# Minibinder mutations against a YgiT-type zinc finger domain protein

The target was a YgiT-type zinc finger domain protein from Bacillales.

Target sequence: MRKWCSCGSEMKIRLSTVIYSGRVEIDNVPIYSCPACNRNEVFPEVKPDLTGLIVKLGEKPPRQSFSFSEWSEWADLLLQAGMGGKEPDAREVERLVEERVNALLDQHLLAQSLGDVGWQEELRSRLSQITRRTPNT

Starting binder sequence: QKRSFLLLSRKEFLKLLISFLKGSKSSEFSKIFSKLSKSEKKQLEEVFSRVKKRAEKTGDYEGPAEKLFTFLVKNNPKFKSIIFKLQ

Backbone model:
């Protein structure tokens, strides 16, 4: 999870607000932020989920505000990690991902034992979001 | 610290889970929940909601309660610490 800016500084993991179409405020979007040159970029790992959300919103959505954590396992993980008042570093994020994957796998076993196919599919989707491999180049 | 404050047999805890799945509120669950972090509460609320919805749909409460019990004991040491086994 460590990433360096082109200026040489280590980027910080943060949650930020994205404004779409001048109408929709999307809170808690995971970003890398450079403390030296203030460049920001959306987490590559969440770009597919954010793009999909924007497509569903359409070109002229009504004015609204909501948290990206409702749509992204990454956003939810980072939001909950920040509730202690401290932003997690890259090593803690990796540990939290392992904990989240294990929790989701155990829920998947429970859903399977109940024969709840819909819940199994939802859990598989959430696991895919957090285990997706993204080139760090 | 009172380690035995909420000691329940397996049967007693399963009865609480069945009652909860049927819509009852329980002071015992409130006490257990008060000891959880916000993150743990959110996860368990999601799990409980899903199990309850499945039980309501199928009309089976005992089977899901047993499976939920196994999940809770495996995944939350605070639940494990309040349960002792009686025959």
């Amino acid at each position: 999870m460590r990433k360096w800016c082109s200026c040489g500084s280590e980027m910080k993991i943060r949650l930020s607000t994205v404004i779409y179409s001048g109408r929709v405020e999307i809170d808690n979007v995971p970003i890398y932020s450079c403390p030296a040159c203030n460049r920001n970029e959306v987490f590559p790992e969440v770009k597919p989920d954010l793009t999909g959300l924007i497509v569903k919103l359409g070109e002229k959505p009504p004015r609204q505000s909501f948290s990206f954590s409702e749509w992204s396992e990454w956003a939810d993980l980072l939001l909950q990690a920040g509730m202690g008042g401290k932003e997690p570093d890259a090593r803690e994020v990796e540990r939290l991902v392992e904990e989240r994957v294990n929790a989701l796998l155990d829920q998947h076993l429970l859903a399977q034992s109940l024969g709840d196919v819909g819940w199994q599919e939802e859990l598989r989707s959430r696991l895919s979001q957090i285990t997706r491999r993204t080139p760090n180049t | 610290q009172k380690r035995s404050f909420l000691l329940l047999s397996r049967k007693e805890f399963l009865k609480l889970l069945i009652s909860f799945l049927k819509g009852s509120k329980s002071s015992e669950f409130s006490k257990i929940f008060s000891k959880l972090s916000k993150s743990e509460k959110k996860q368990l609320e999601e799990v409980f909601s899903r199990v309850k919805k499945r039980a309501e749909k199928t009309g089976d409460y005992e089977g899901p309660a047993e499976k939920l019990f196994t999940f809770l004991v495996k995944n939350n040491p605070k639940f494990k610490s309040i349960i002792f086994k009686l025959q």

All structures and outcomes below reflect how a computational model saw the interface, and none was measured in a laboratory.

## Candidate 1

The starting binder received Gln43→Tyr, Val47→Tyr and Lys74→His. Gln43 had grazed target Ala103 and Gln107, Val47 had packed against target Gln107 and Trp119, and Lys74 had formed a salt bridge with target Asp106.

The candidate ranked far worse, and no reliable binding pose emerged. The tyrosines may have crowded the interface, while a mostly neutral histidine would poorly replace lysine's charge.

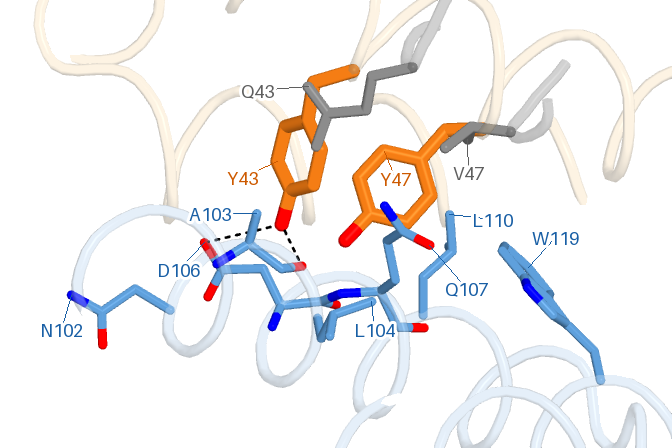
Val47→Tyr and Gln43→Tyr near target Ala103, Gln107 and Trp119, with old side chains gray, new ones orange and target residues blue. Here and below, any dashes link polar atoms that lie close in one sampled model; the text follows the consensus of the predictions, so the two can differ.

## Candidate 2

Arg54→Leu and Pro64→Trp were applied to the starting design. Arg54 had hydrogen-bonded to the backbone of target Leu114 and Gly115 and leaned on Asp116, while Pro64 had rested against target Leu114.

Predicted affinity was much lower, and the binder could not be placed with confidence. Leucine's side chain cannot donate hydrogen bonds, and tryptophan is far larger than proline, so either could have been responsible.

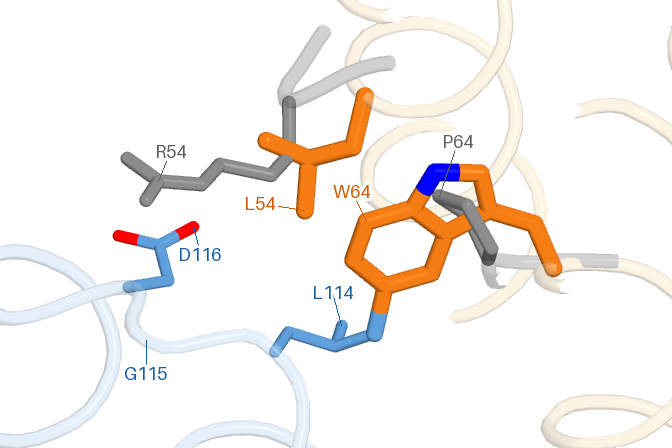
Arg54→Leu and Pro64→Trp beside target Leu114, Gly115 and Asp116.

## Candidate 3

Val47→Tyr was paired with Lys67→Thr. The valine had lain against target Gln107 and Trp119, and the lysine had touched target Ser113 and hydrogen-bonded to its backbone.

Computed binding fell sharply, leaving no dependable pose. Sharing Tyr47 with candidate 1 suggested limited room at this position, although neither candidate tested it alone.

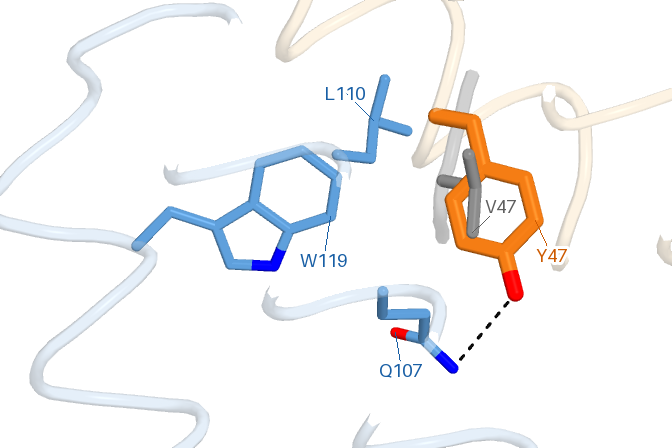
Val47→Tyr among target Gln107, Leu110 and Trp119.

## Candidate 4

This candidate combined Val47→Lys, Arg54→Tyr and Leu68→Ile. Val47 had contacted target Gln107 and Trp119, Arg54 had engaged the target's Leu114–Asp116 segment, and Leu68 had only brushed target Leu110.

It ranked far below the starting design, which remained the running best. With the pose uncertain, burial of a charge at position 47 and loss of arginine's hydrogen bonds were only possible explanations.

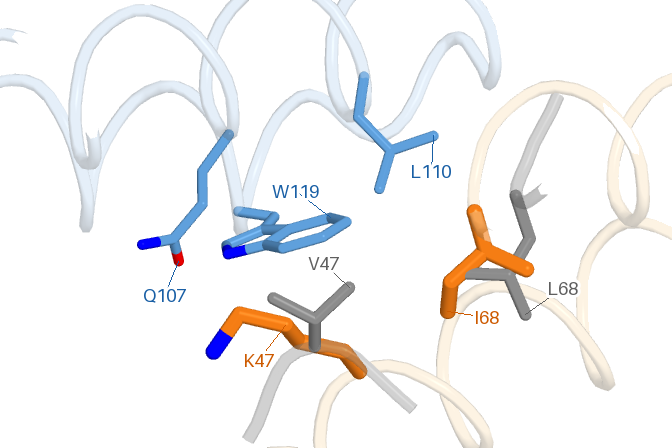
Val47→Lys and Leu68→Ile with target Gln107, Leu110 and Trp119.

## Candidate 5

Asn75→Val and Lys78→His were introduced together. Asn75 had packed against target Asp106, whereas Lys78 had made no persistent contact with the target.

Predicted affinity was higher, and both mutations were carried forward in a new running best. Val75 still touched target Asp106, His78 made no lasting contact, and binder Lys67 lost its hydrogen bond to target Ser113. These contacts did not explain the gain.

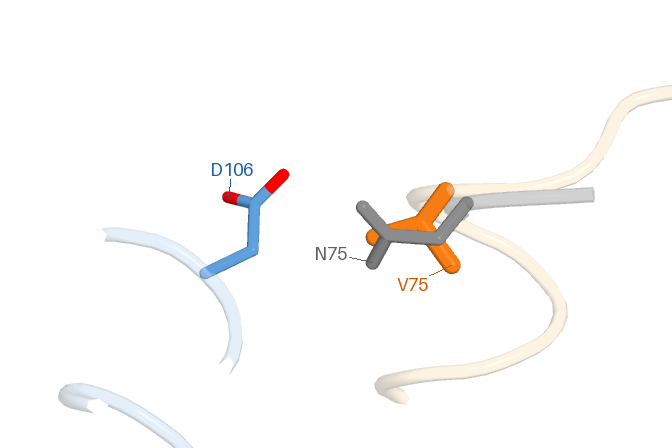
Asn75→Val next to target Asp106.

## Candidate 6

Glu46→Lys removed a salt-bridge partner of target Arg126, and Arg54→His replaced the side chain bonded to the backbone of target Leu114 and Gly115.

The pair ranked worse than the running best. Lys46 merely skimmed target Asp76, and His54 packed on target Leu114 without hydrogen bonding. Charge reversal near the target's arginine and histidine's shorter reach may both have contributed.

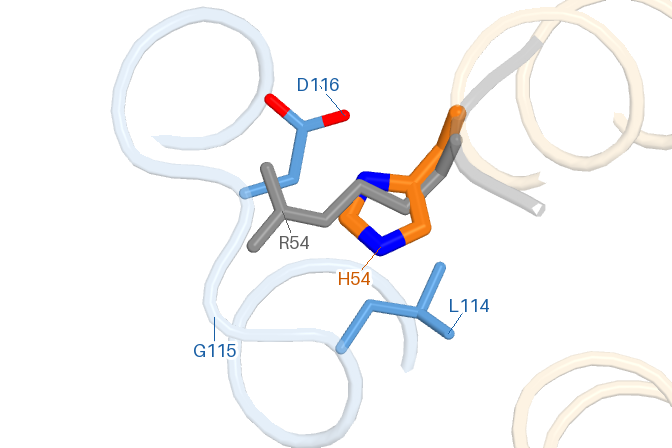
Arg54→His alongside target Leu114, Gly115 and Asp116.

## Candidate 7

The mutations were Lys42→Asn, Gln43→Val and Val75→Arg. Lys42 had formed a salt bridge with target Asp76, Gln43 had lightly touched target Ala103 and Gln107, and Val75 had sat against target Asp106.

Computed binding went up, and all three mutations entered the running best. Asn42 gave up the salt bridge and only grazed target Gln80. However, Val43 packed on target Ala103, and Arg75 lay against target Ala103 and Asp106, forming a salt bridge with the latter. Closer packing and the new charge pair plausibly outweighed the loss.

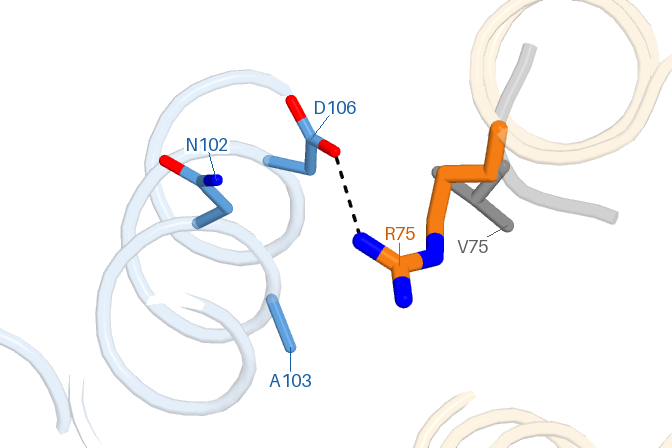
Val75→Arg near target Asn102, Ala103 and Asp106.

## Candidate 8

Asn42→Arg was combined with Val47→Ala. Asn42 had made only marginal contact with target Gln80, while Val47 had packed against target Gln107 and Trp119.

This candidate ranked better and became the running best. Arg42 formed a salt bridge with target Asp76 and both packed against and hydrogen-bonded to Gln80, despite the nearby positive charge of target Arg100. Ala47 only brushed target Gln107, Leu110 and Trp119. Meanwhile, binder Glu46 and the backbone of Val43 gained hydrogen bonds to target Gln107, against which Val43 now also packed. The smaller alanine may have let the helix settle closer, but its effect could not be separated from arginine's.

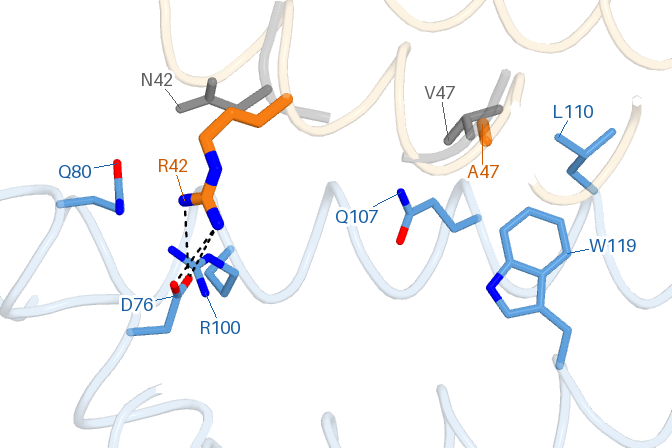
Asn42→Arg and Val47→Ala with target Asp76, Gln80, Arg100, Gln107, Leu110 and Trp119.

## Candidate 9

Glu46→Val and Lys74→Gln each removed a charge. Glu46 had paired with target Arg126 and hydrogen-bonded to Gln107, and Lys74 had paired with target Asp106.

Predicted affinity dropped steeply. Val46 packed on target Trp119, and Gln74 scarcely reached target Leu109. Binder Val43 also lost its Ala103 packing and Gln107 hydrogen bond, and binder Arg54 left target Asp116. The added nonpolar contact apparently could not replace the salt bridges.

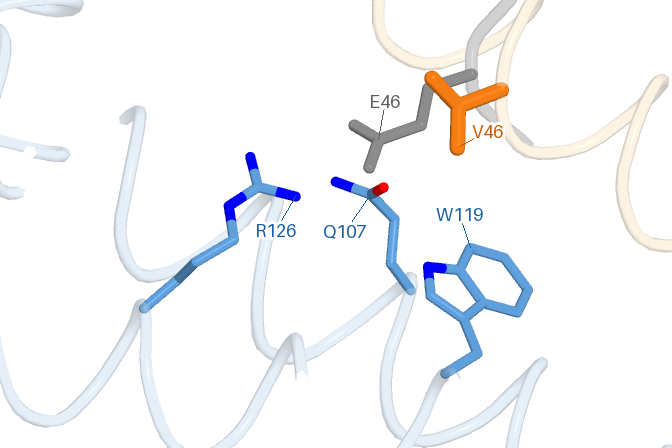
Glu46→Val among target Gln107, Trp119 and Arg126.

## Candidate 10

Arg42→Leu, Pro64→Ala and Arg75→Lys came next. Arg42 had engaged target Asp76 and Gln80, Pro64 had touched target Leu114, and Arg75 had packed on target Ala103 and formed a salt bridge with Asp106.

The result ranked far worse. Leu42 kept only packing on target Gln80, Ala64 had no stable contact, and binder Arg54 lost touch with target Asp116. Lys75 touched target Asp106 without a salt bridge, suggesting that charge alone did not reproduce arginine's fit, though the accompanying losses could also explain the decline.

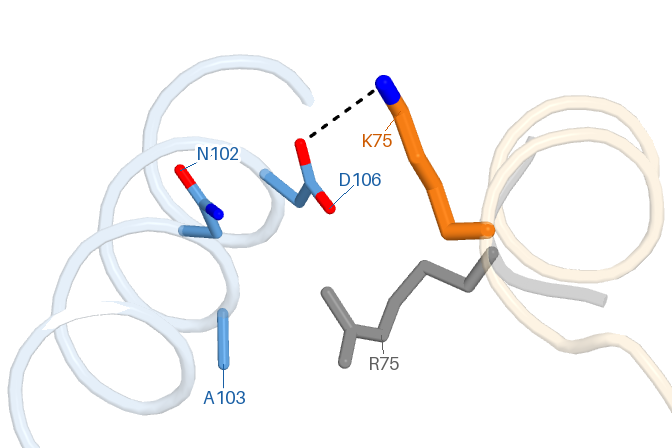
Arg75→Lys beside target Asn102, Ala103 and Asp106.

## Candidate 11

Arg50→Lys was tested with Lys67→Ala. In the running best, Arg50 had formed salt bridges with target Asp116 and Glu122 and lain against Trp119, while Lys67 had packed on target Ser113 and Leu114.

Computed binding was essentially unchanged, and neither mutation was adopted. Lys50 retained target Trp119 and Glu122, and Ala67 retained target Leu114. Binder Arg42 lost its Gln80 hydrogen bond, Arg54 lost its Leu114 packing, and Glu46 now lay near the like-charged target Glu122. A long, positive side chain at position 50 may have preserved what mattered most.

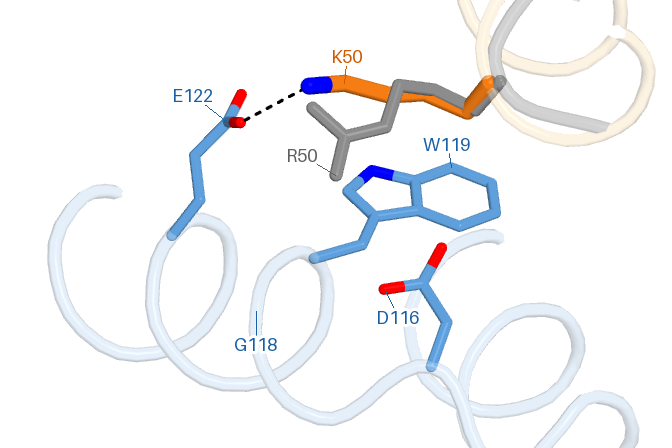
Arg50→Lys near target Asp116, Trp119 and Glu122.

## Candidate 12

This candidate carried Arg42→Thr, Arg54→Tyr and Lys74→Val. The original side chains had contacted, respectively, target Asp76 and Gln80, the target's Leu114–Asp116 segment, and target Asp106.

Its predicted affinity was far lower. Thr42 and Val74 made no sustained contact. Tyr54 kept the packing and backbone hydrogen bond at target Leu114 but lost Gly115 and Asp116. Removing positive charges that had faced target aspartates probably drove the decline.

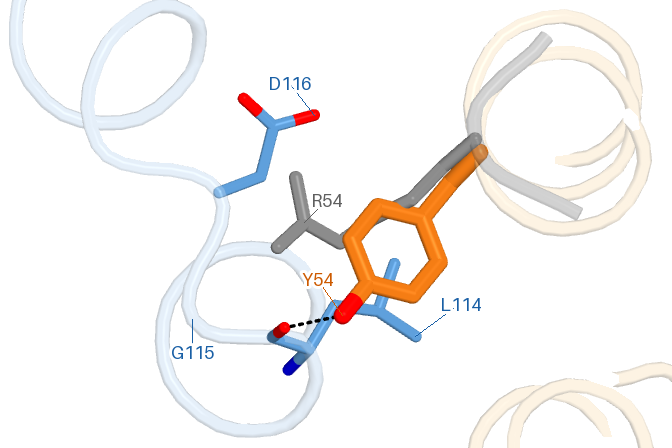
Arg54→Tyr with target Leu114, Gly115 and Asp116.

## Candidate 13

Glu46→Leu, Arg50→Thr and Phe71→Ile were made together. Glu46 had bonded to target Gln107 and Arg126, Arg50 had engaged target Asp116, Trp119 and Glu122, and Phe71 had covered target Asp106, Gln107 and Leu110.

The candidate ranked far worse and yielded no trustworthy pose. Both charge pairing and a broad aromatic surface had been removed, so no single mutation could be blamed.

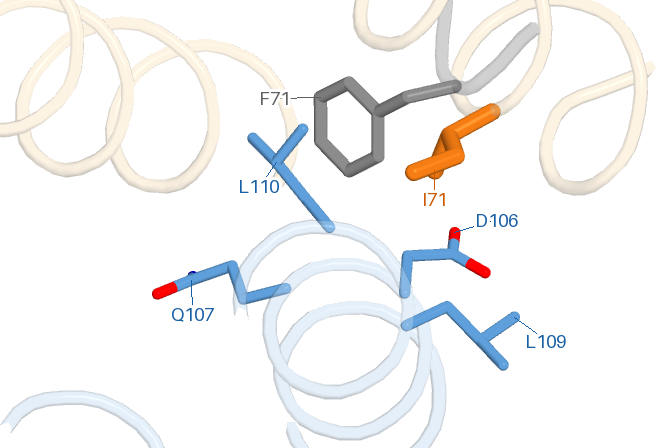
Phe71→Ile against target Asp106, Gln107, Leu109 and Leu110.

## Candidate 14

Glu46→Tyr and Arg75→Tyr replaced the residues forming salt bridges with target Arg126 and Asp106, respectively.

Computed binding went down. Tyr46 packed on target Trp119 and Glu122 and hydrogen-bonded to the latter, Tyr75 touched target Ala103, and binder Ala47 now packed on target Trp119. Both original salt bridges vanished, as did binder Arg50's with target Glu122, and Val43 lost its Ala103 packing and Gln107 hydrogen bond. Aromatic contacts seemed an incomplete substitute.

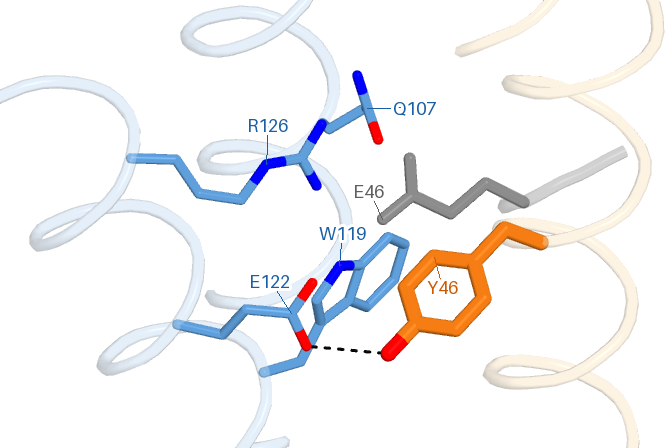
Glu46→Tyr among target Gln107, Trp119, Glu122 and Arg126.

## Candidate 15

Glu46→Asp, Ala47→Asp and Arg75→Leu were combined. Glu46 had reached target Gln107 and Arg126, Ala47 had lightly touched target Gln107, Leu110 and Trp119, and Arg75 had engaged target Ala103 and Asp106.

Predicted affinity fell greatly, and the pose was unresolved. Asp46 may have been too short, Asp47 would have brought charge into largely nonpolar surroundings, and Leu75 could not form a salt bridge.

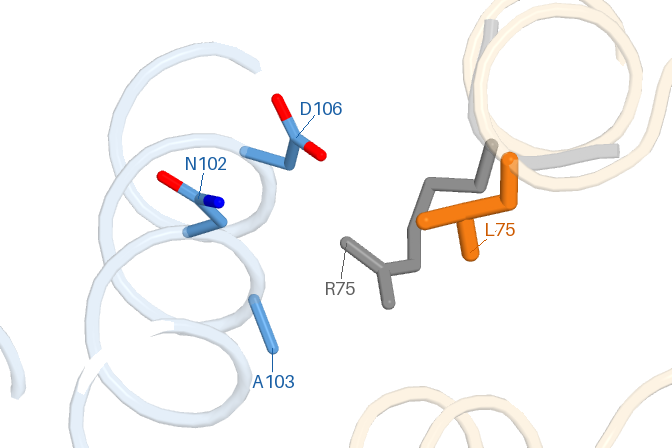
Arg75→Leu overlaid on the earlier design's pose, near target Asn102, Ala103 and Asp106.

## Candidate 16

The mutations were Arg42→Lys, Lys67→Tyr and Leu68→Asp. Arg42 had bonded to target Asp76 and Gln80, Lys67 had rested on target Ser113 and Leu114, and Leu68 had grazed target Leu110.

This combination ranked far worse, with no credible pose. Since Lys42 had paired with target Asp76 in the starting design, the bulk of Tyr67 or the charge of Asp68 seemed the likelier cause.

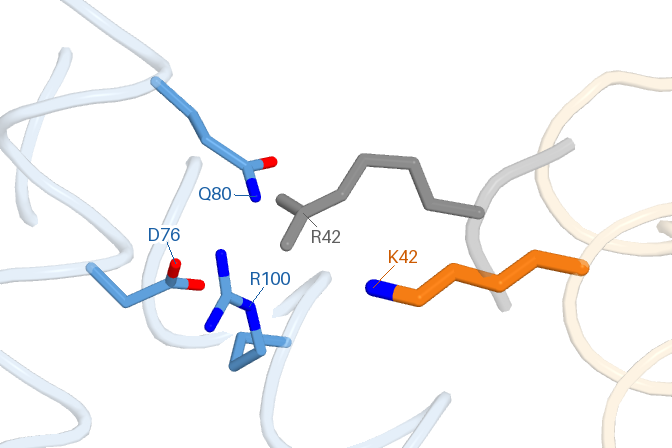
Arg42→Lys near target Asp76, Gln80 and Arg100.

## Final design and target preferences

Candidate 8 was the overall best, ranking far better than the start with a confidently predicted interface. Its net mutations were Lys42→Arg, Gln43→Val, Val47→Ala, Asn75→Arg and Lys78→His.

Final binder sequence: QKRSFLLLSRKEFLKLLISFLKGSKSSEFSKIFSKLSKSEKRVLEEAFSRVKKRAEKTGDYEGPAEKLFTFLVKRNPHFKSIIFKLQ

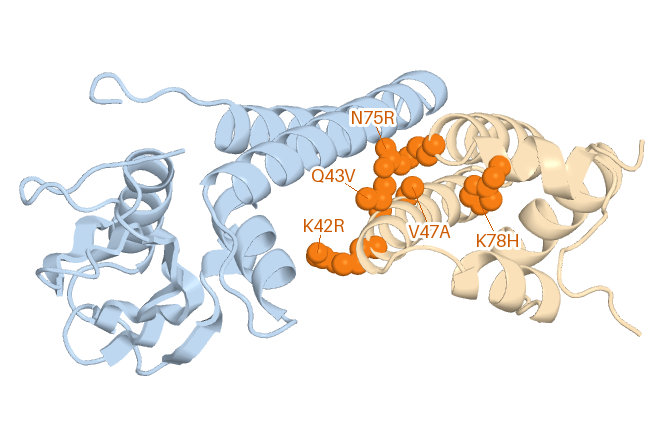
The final complex, with the target pale blue, the binder pale orange and side chains differing from the start shown as orange spheres.

The predictions favored long, charged side chains on the binder's third and fourth helices: Arg42 facing target Asp76 and Gln80, Glu46 facing Arg126 and Gln107, Arg50 (or possibly lysine) facing Glu122 and Trp119, and Lys74 and Arg75 facing Asp106. Binder Arg54 supplied hydrogen bonds to the target's Leu114–Gly115 backbone.

For packing, they favored compact Val43 and Ala47 near target Gln107, with binder Val51 and Phe71 against target Leu110 and binder Pro64 against target Leu114. Position 67 appeared to tolerate alanine. They disfavored bulky or charged residues at position 47, charge at position 68, replacement of Arg54, and most trades of salt bridges for nonpolar or aromatic contacts. Because mutations were always tested in groups, each of these preferences remained an inference.